# Nanobody substitutions against an ascorbate-specific PTS EIIA component

The target is the ascorbate-specific PTS system EIIA component from Atopobiaceae.

Target sequence: MADSQKFAFQDMLKVENIQILDSVQDWREGVRVSLDPLVKGGYAEQRYADNVVKDIESVGPYVVLTDDIALIHARPEEGAIKTQMGLLLLRKPVQFEGSDSCVTLLFALSAEDPNSHVDAIKVLATFCMDESKVARLKESETPEEIYHLLIAESEATDRAGESVLSASE

Starting nanobody, numbered sequentially along the chain: EVQLVESGGGLVQAGGSLRLSCAASGSTFSILIAGWYRQAPGKQRVVVASIFGEDDTLYSNSVKGRFTISRDNAKNTVYLQMNSLKPEDTAVYYCWLLDRRFFFYWGQGTQVTVSS

The predicted pose of the binder on its target:
Amino acid sequence: MADSQKFAFQDMLKVENIQILDSVQDWREGVRVSLDPLVKGGYAEQRYADNVVKDIESVGPYVVLTDDIALIHARPEEGAIKTQMGLLLLRKPVQFEGSDSCVTLLFALSAEDPNSHVDAIKVLATFCMDESKVARLKESETPEEIYHLLIAESEATDRAGESVLSASE
Amino acid sequence: EVQLVESGGGLVQAGGSLRLSCAASGSTFSILIAGWYRQAPGKQRVVVASIFGEDDTLYSNSVKGRFTISRDNAKNTVYLQMNSLKPEDTAVYYCWLLDRRFFFYWGQGTQVTVSS
């Protein structure tokens, strides 16, 4: 198996950006905590988290993708510095104002440009399509376990365009 | 603003086909990502198909090989061709879009019922 795909994810997702917590006080804390490793790592400005909170308050919970998953992000001009992802797994879900969904997986994203957002969302889509993959993430006990699951999924996603289409003869 | 209108749902016998459409109206200039999710009674919402850019698609294992997502940029419309339908495909189907301004939009949903 070639290692070139793992190099790409080492540039975008790092184990130090993955956190597991029992709970947060509310969705605002969830947003800030999920982004904290990206801010401390220099991938996003401090104001980026504030801007995500303000955007949600202004237009509603656009970050909630499915029942379990949110993508915590804002526009690049709102404080993104370099492309990077993080993840906050909550043992007890948090509810965003204006959404019926209770979220346990808060993916954090800082992206320099619109294409970086597309790439990140493509990986997230594979989890939104498969409840068993979500359950496996939620059962993880360490950030390292989560990291390996995400890297494995990224490698599978790179092969998602692989056609097993039958030239049926 | 942007409004999404799904159509094409209905009642069909197992083995049949339906084509769902999701027309975006308003001032949507650039769709980055589009997709369909479904929710059956008492079940969680799941994404069944997504399209990234023009031709980069992903499908859930439950629909791969049977469903095809496509888009028509001139009409701001996303389609879901559903073939070989099964009773377990019965659900409300919702389209969703991510535009270039990083806003997600969801439709009101269309009911698909597959009888055995």
């Amino acid at each position: 198996m070639a290692d070139s795909q793992k190099f790409a994810f080492q540039d975008m997702l790092k184990v130090e950006n993955i956190q597991i917590l029992d709970s947060v006080q509310d969705w605002r804390e969830g947003v800030r905590v999920s982004l904290d490793p990206l801010v401390k790592g220099g991938y996003a400005e401090q104001r980026y988290a504030d801007n995500v909170v303000k955007d949600i308050e202004s237009v509603g919970p656009y970050v909630v993708l499915t029942d379990d998953i949110a993508l915590i992000h804002a526009r690049p001009e709102e404080g993104a510095i370099k492309t990077q992802m993080g993840l906050l797994l909550l043992r007890k879900p948090v509810q965003f104002e204006g959404s019926d969904s209770c979220v346990t997986l808060l993916f954090a994203l800082s992206a320099e440009d619109p294409n970086s957002h597309v790439d990140a969302i493509k990986v997230l889509a594979t989890f939104c399509m498969d409840e068993s993959k979500v359950a496996r993430l939620k059962e993880s006990e360490t950030p390292e376990e989560i990291y390996h699951l995400l890297i494995a999924e990224s490698e599978a996603t790179d092969r998602a365009g692989e056609s097993v289409l039958s030239a049926s003869e | 603003e942007v409004q999404l209108v799904e159509s094409g749902g209905g009642l069909v016998q197992a083995g049949g086909s339906l084509r769902l459409s999701c027309a975006a109206s308003g001032s949507t200039f650039s769709i980055l990502i589009a997709g369909w999710y479904r929710q059956a009674p008492g079940k969680q919402r799941v994404v069944v198909a997504s399209i990234f850019g023009e031709d980069d698609t992903l499908y859930s294992n439950s629909v791969k090989g049977r469903f095809t997502i496509s888009r028509d940029n001139a009409k701001n419309t996303v389609y879901l061709q559903m073939n070989s339908l099964k009773p377990e495909d019965t659900a409300v189907y919702y389209c969703w879009l991510l535009d270039r301004r990083f806003f997600f939009y969801w439709g009101q949903g269309t009911q698909v019922t597959v009888s055995s």

All structures here are computed models of target and binder, and all binding outcomes are predictions, not measurements.

## Round 1: F103I

F103I is expected to leave binding essentially as it is. Phe103 in the binder's CDR3 packs against target Val59 and Arg75, whereas isoleucine finds no stable partner. New contacts elsewhere, including a hydrogen bond from binder Arg100 to target Asn115, may compensate. The starting design remains the incumbent.

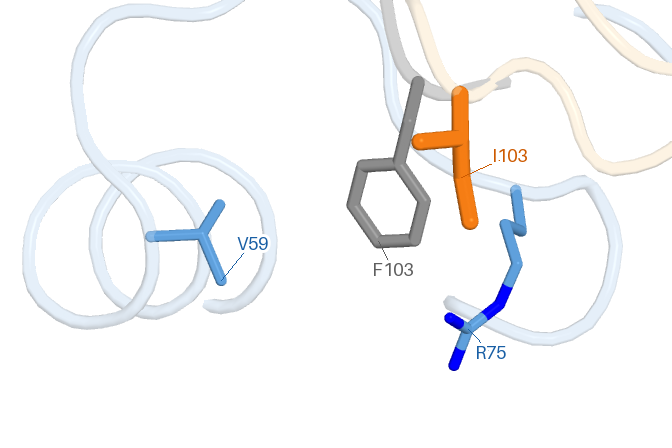
F103I near target Val59 and Arg75, with the old side chain gray, the new one orange and target residues blue. Each close-up shows one of several predicted models, with close polar atoms joined by dashes; the description keeps to bonds found in a majority of the models.

## Round 2: L32V/L58F

If we introduce L32V/L58F, predicted binding is much looser. In the incumbent, Leu32 (CDR1) rests on target Val118, and Leu58 (CDR2) on target Lys122 and Met129. The variant cannot be placed reliably, so the shorter valine and bulkier phenylalanine cannot be judged separately. Both are discarded.

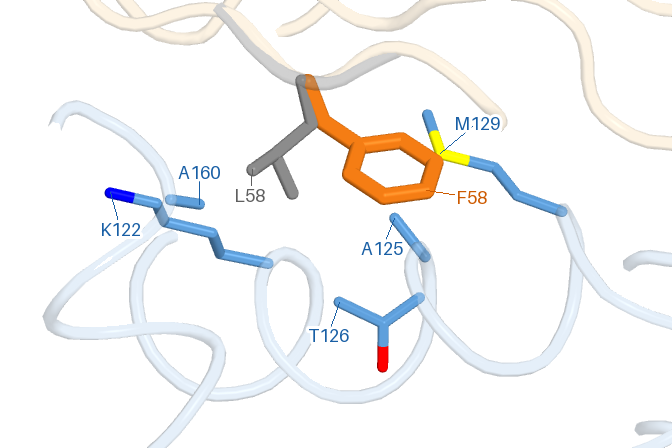
L58F, overlaid on the incumbent's pose, with target Lys122, Ala125, Thr126 and Met129.

## Round 3: I33V

I33V likely makes the nanobody a tighter binder in the models, and it enters the incumbent. This CDR1 residue packs against Val118 and Ile121 on a target helix both before and after. Valine may fit this hydrophobic patch more easily with one carbon fewer, but the unchanged contacts do not explain the gain.

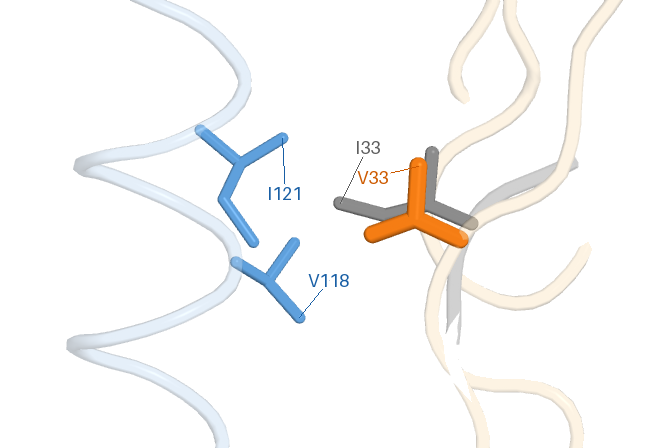
I33V beside target Val118 and Ile121.

## Round 4: L58W

L58W is expected to weaken binding sharply. Binder Leu58 lies against target Met129, and with tryptophan no credible complex emerges. The large, rigid indole probably does not fit here, which suggests that phenylalanine contributed to the loss in round 2. Leu58 stays.

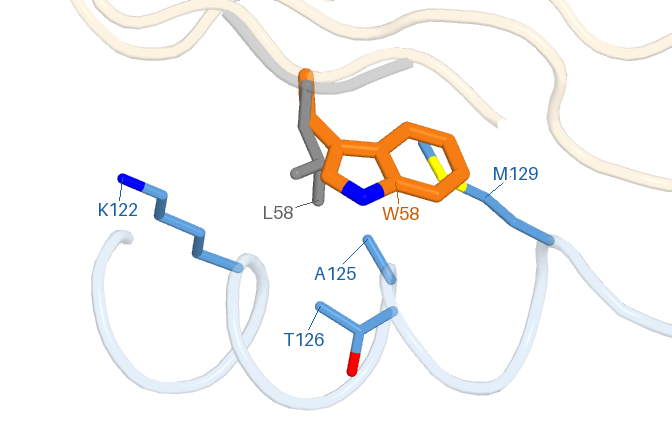
L58W, overlaid on the incumbent's pose, with target Lys122, Ala125, Thr126 and Met129.

## Round 5: D56Q/L58I

With D56Q/L58I, the prediction is looser binding, and the incumbent stands. In CDR2, the salt bridge from Asp56 to target Lys122 becomes a hydrogen bond from neutral glutamine. Ile58 keeps leucine's contact with target Met129 and adds Lys122. Lost charge pairing is a plausible cause, although isoleucine's branching near the backbone could also matter.

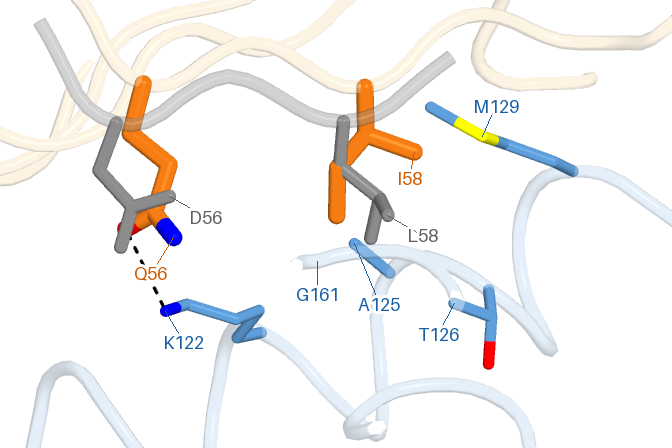
D56Q/L58I with target Lys122, Ala125, Thr126 and Met129.

## Round 6: F52W/F102P

F52W/F102P is predicted to make a much looser binder and is dropped. Phe52 (CDR2) covers target Val118, Ile121 and Lys122. Phe102 (CDR3) packs against target Arg75, Pro76, Pro114 and His117, and its backbone hydrogen-bonds to His73. The variant yields no dependable pose. Tryptophan may crowd the helix, while proline removes an aromatic ring and a backbone NH; either could be responsible.

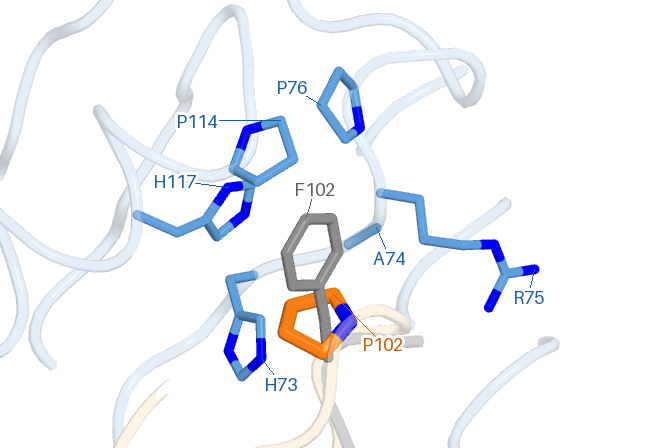
F102P, overlaid on the incumbent's pose, with target His73, Arg75, Pro76, Pro114 and His117.

## Round 7: F103Y/F104M

F103Y/F104M is expected to weaken binding, so neither is kept. In CDR3, Tyr103 retains target Val59 but loses Tyr62. Phe104 spans target Leu65, His73 and Ile121, whereas methionine holds Leu65 and picks up Tyr62. A flexible chain may fill this space less well than a flat ring, though the pairing leaves the cause open.

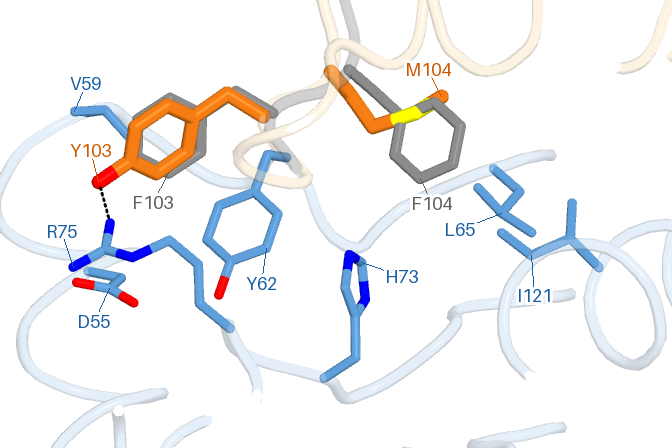
F103Y/F104M with target Val59, Tyr62, Leu65, His73 and Ile121.

## Round 8: L58M

If we introduce L58M, the models show steady binding. Methionine extends the binder's contact from target Met129 to Lys122, Ala125 and Thr126, while binder Phe103 loses target Val59. The site appears to accept a flexible hydrophobic chain, but the wider contact brings no net benefit. The incumbent keeps leucine.

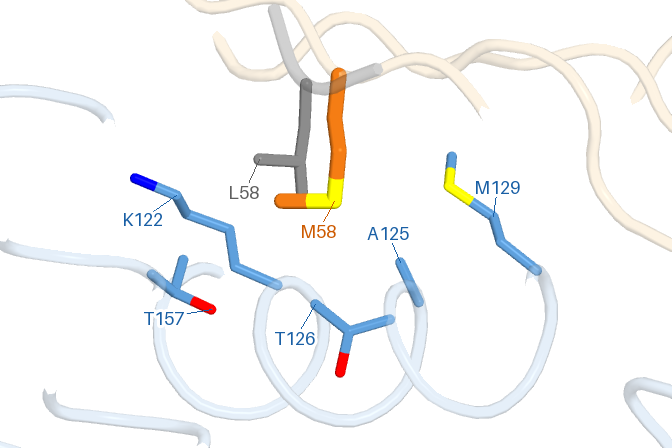
L58M against target Lys122, Ala125, Thr126 and Met129.

## Round 9: Y59L/F103H

Y59L/F103H likely makes a far looser binder, by prediction, and is rejected. Binder position 59, in CDR2, only grazes target Met129 with either residue. The more polar His103 leaves target Val59 and Tyr62 for Arg75. Contacts shift elsewhere too, with binder Val33 losing target Val118 and binder Phe104 losing target His73. Either substitution could be unsettling the interface.

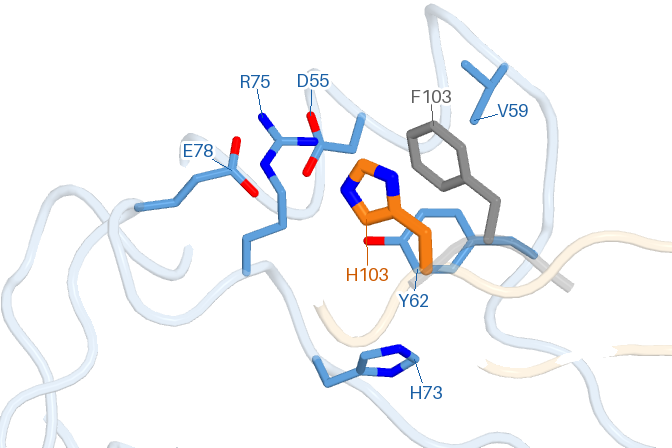
F103H near target Val59, Tyr62 and Arg75.

## Round 10: F52Y

F52Y is expected to leave binding about the same. Tyrosine covers target Val118, Ile121 and Lys122 just as phenylalanine does, and binder Leu32 and Leu98 gain contacts with target Val118 and His117, respectively. The ring seems to do the work, with the hydroxyl merely tolerated. Phe52 is retained.

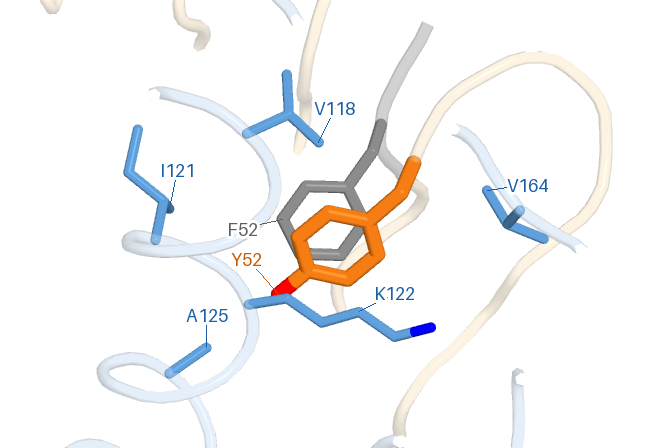
F52Y over target Val118, Ile121 and Lys122.

## Round 11: L32I

With L32I, predicted binding holds steady and the incumbent is unchanged. Both isomers only brush target Pro114 and Val118 in these models. Such light contact from CDR1 probably offers little means of distinguishing two similar hydrophobic shapes.

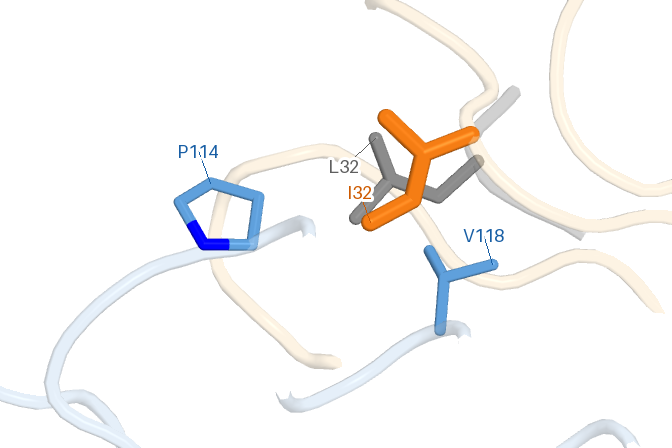
L32I near target Pro114 and Val118.

## Round 12: D56E

D56E likely leaves modelled binding neither tighter nor looser. Glutamate preserves the salt bridge to target Lys122, and its longer chain packs against that lysine and target Val164. Together with round 5, this suggests that charge matters more than length here. Asp56 stays.

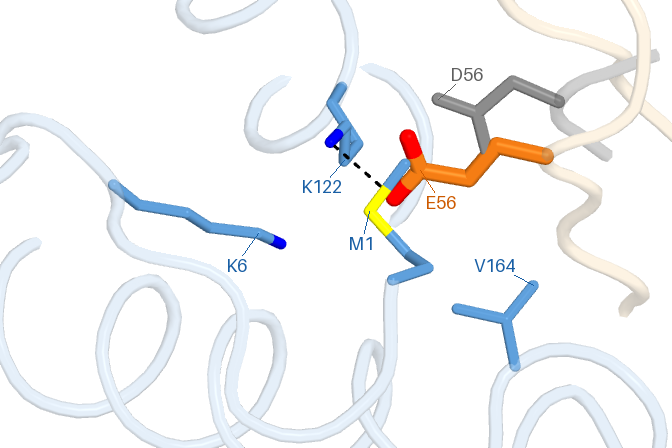
D56E with target Lys122 and Val164.

## Round 13: F52L/F103Y

F52L/F103Y is expected to weaken binding greatly and is not adopted. Leu52 loses the ring's hold on target Val118, Ile121 and Lys122, and Tyr103 leaves target Val59 and Tyr62, just skimming Arg75. The binder shifts, breaking the backbone hydrogen bond between its framework Val47 and target Cys128. Leucine may be too small to anchor CDR2, but Tyr103 also featured in round 7's decline.

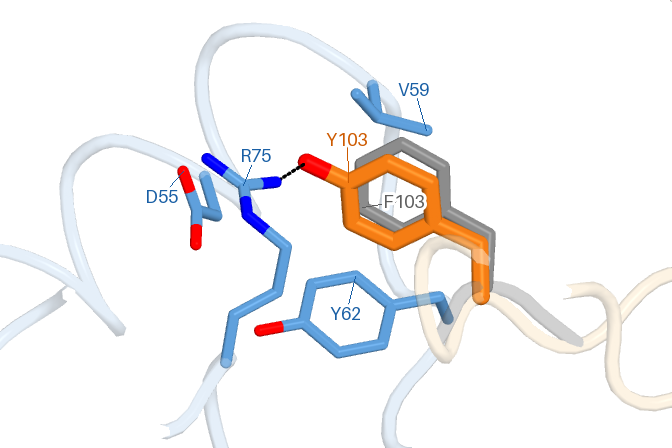
F103Y near target Val59, Tyr62 and Arg75.

## Round 14: L98H/F102Y

If we introduce L98H/F102Y, the prediction is tighter binding, and both join the incumbent. In CDR3, Leu98 contacts only target Ile121; histidine adds packing against His73 and His117 and a hydrogen bond to His117. Tyr102 keeps the backbone hydrogen bond to target His73 and trades packing on Pro114 for His73. A ring at 98 plausibly fills space beside the target histidines, although neither substitution is tested alone.

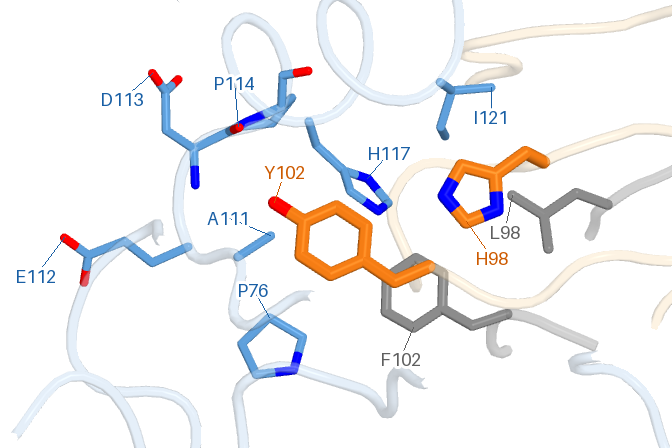
L98H/F102Y with target Pro76, Pro114, His117 and Ile121.

## Round 15: Y102F/F104L

Y102F/F104L is predicted to make a looser binder than the incumbent and is set aside. Phe102 keeps tyrosine's contacts and regains target Pro114. Leu104 holds target Leu65 and adds Tyr62 but gives up His73 and Ile121, as methionine did in round 7. That loss is a plausible cause, though binder Arg101 also approaches the like-charged target Arg75, and the missing hydroxyl at 102 may contribute.

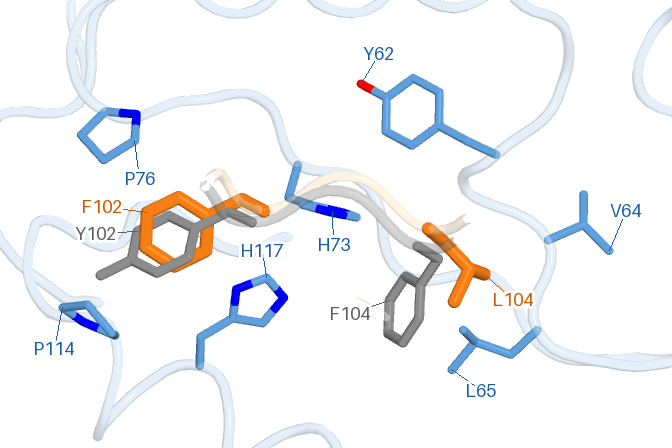
Y102F/F104L with target Tyr62, Leu65, His73, Pro114 and His117.

## Round 16: F104M

F104M is expected to weaken binding substantially. Methionine retains only target Leu65, losing His73 and Ile121, and the backbone bond from binder Val47 to target Cys128 disappears. New contacts from binder Tyr37 to target Leu65 and Thr66 evidently fail to compensate. This single substitution supports the inference that the ring at 104 anchors the interface. Phe104 remains.

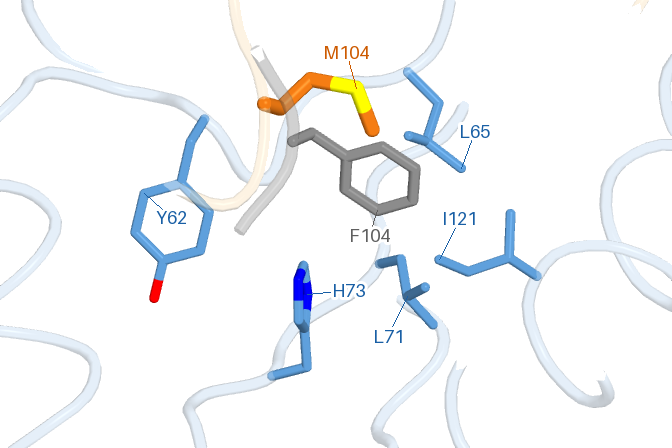
F104M with target Leu65, Leu71, His73 and Ile121.

## Round 17: H98F/D99N

With H98F/D99N, the models show much tighter binding, and the variant becomes the incumbent. Phe98 packs against target His73, His117 and Ile121 as histidine did, without the hydrogen bond, and binder Tyr102 gains target Pro114. Neither Asp99 nor Asn99 in CDR3 engages the target consistently. A more hydrophobic ring may suit this site, but removing the neighboring charge could also help indirectly.

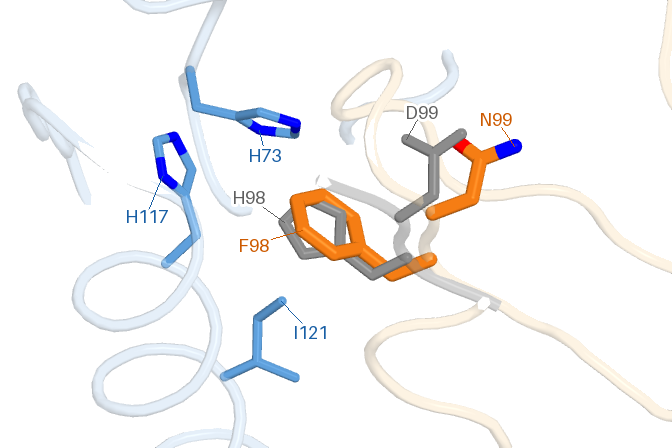
H98F/D99N near target His73, His117 and Ile121.

## Round 18: S50T/Y102R

S50T/Y102R likely makes a much looser binder in the models and is discarded. Position 50 in CDR2 makes only glancing contact with target Ala125 and Met129 either way. Arg102 keeps the backbone bond to target His73 and hydrogen-bonds to His117, but loses Arg75 and Pro76. Replacing a ring with a positive charge near target Arg75 may be unfavorable, though an effect of threonine cannot be excluded.

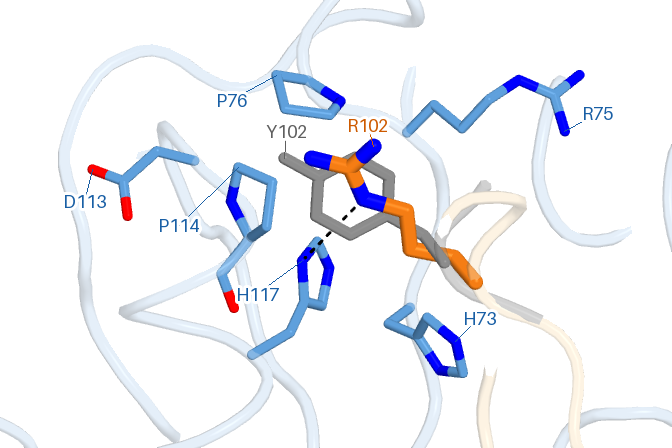
Y102R with target His73, Arg75, Pro76, Pro114 and His117.

## The final design and what the target favors

The best design, from round 17, carries I33V/L98F/D99N/F102Y. It is predicted to bind far better than the starting nanobody, with a confidently modelled interface.

Final sequence: EVQLVESGGGLVQAGGSLRLSCAASGSTFSILVAGWYRQAPGKQRVVVASIFGEDDTLYSNSVKGRFTISRDNAKNTVYLQMNSLKPEDTAVYYCWLFNRRYFFYWGQGTQVTVSS

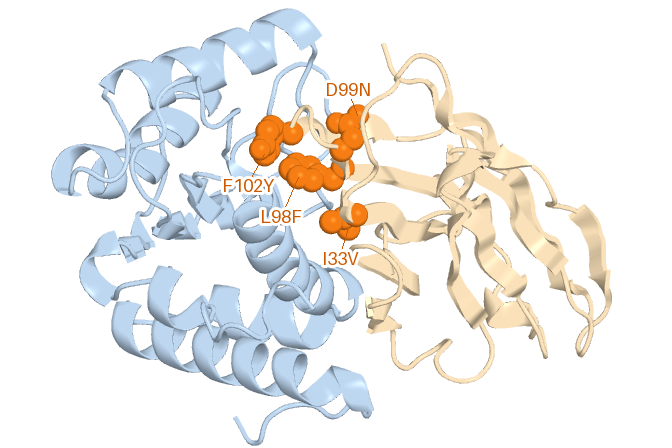
The final complex, with the target pale blue, the binder pale orange and side chains that differ from the start as orange spheres.

The predictions favor an aromatic CDR3: Phe98 against target His73, His117 and Ile121; Tyr102 against Arg75, Pro76, Pro114 and His117; and Phe104 against Leu65, Leu71, His73 and Ile121. The evidence is firmest at 104, since Phe98 and Tyr102 each arrived with a second substitution. Phe103 covers target Val59 and Tyr62, although isoleucine is tolerated there in the starting design.

Along the target surface from Val118 to Met129, the models prefer a small valine at binder position 33, phenylalanine or tyrosine at 52, an acidic residue at 56 to pair with target Lys122, and leucine or methionine at 58. The binder's framework completes the interface, with Arg45 forming a salt bridge to target Asp67 and Val47 a backbone bond to target Cys128.

The clearest things to avoid are tryptophan at 58 and methionine at 104. Proline or arginine at 102, tyrosine or histidine at 103, leucine at 104, leucine or tryptophan at 52, glutamine at 56, and phenylalanine or isoleucine at 58 are also suspect, but appear only in pairs. Extra contacts alone do not reliably improve predicted binding.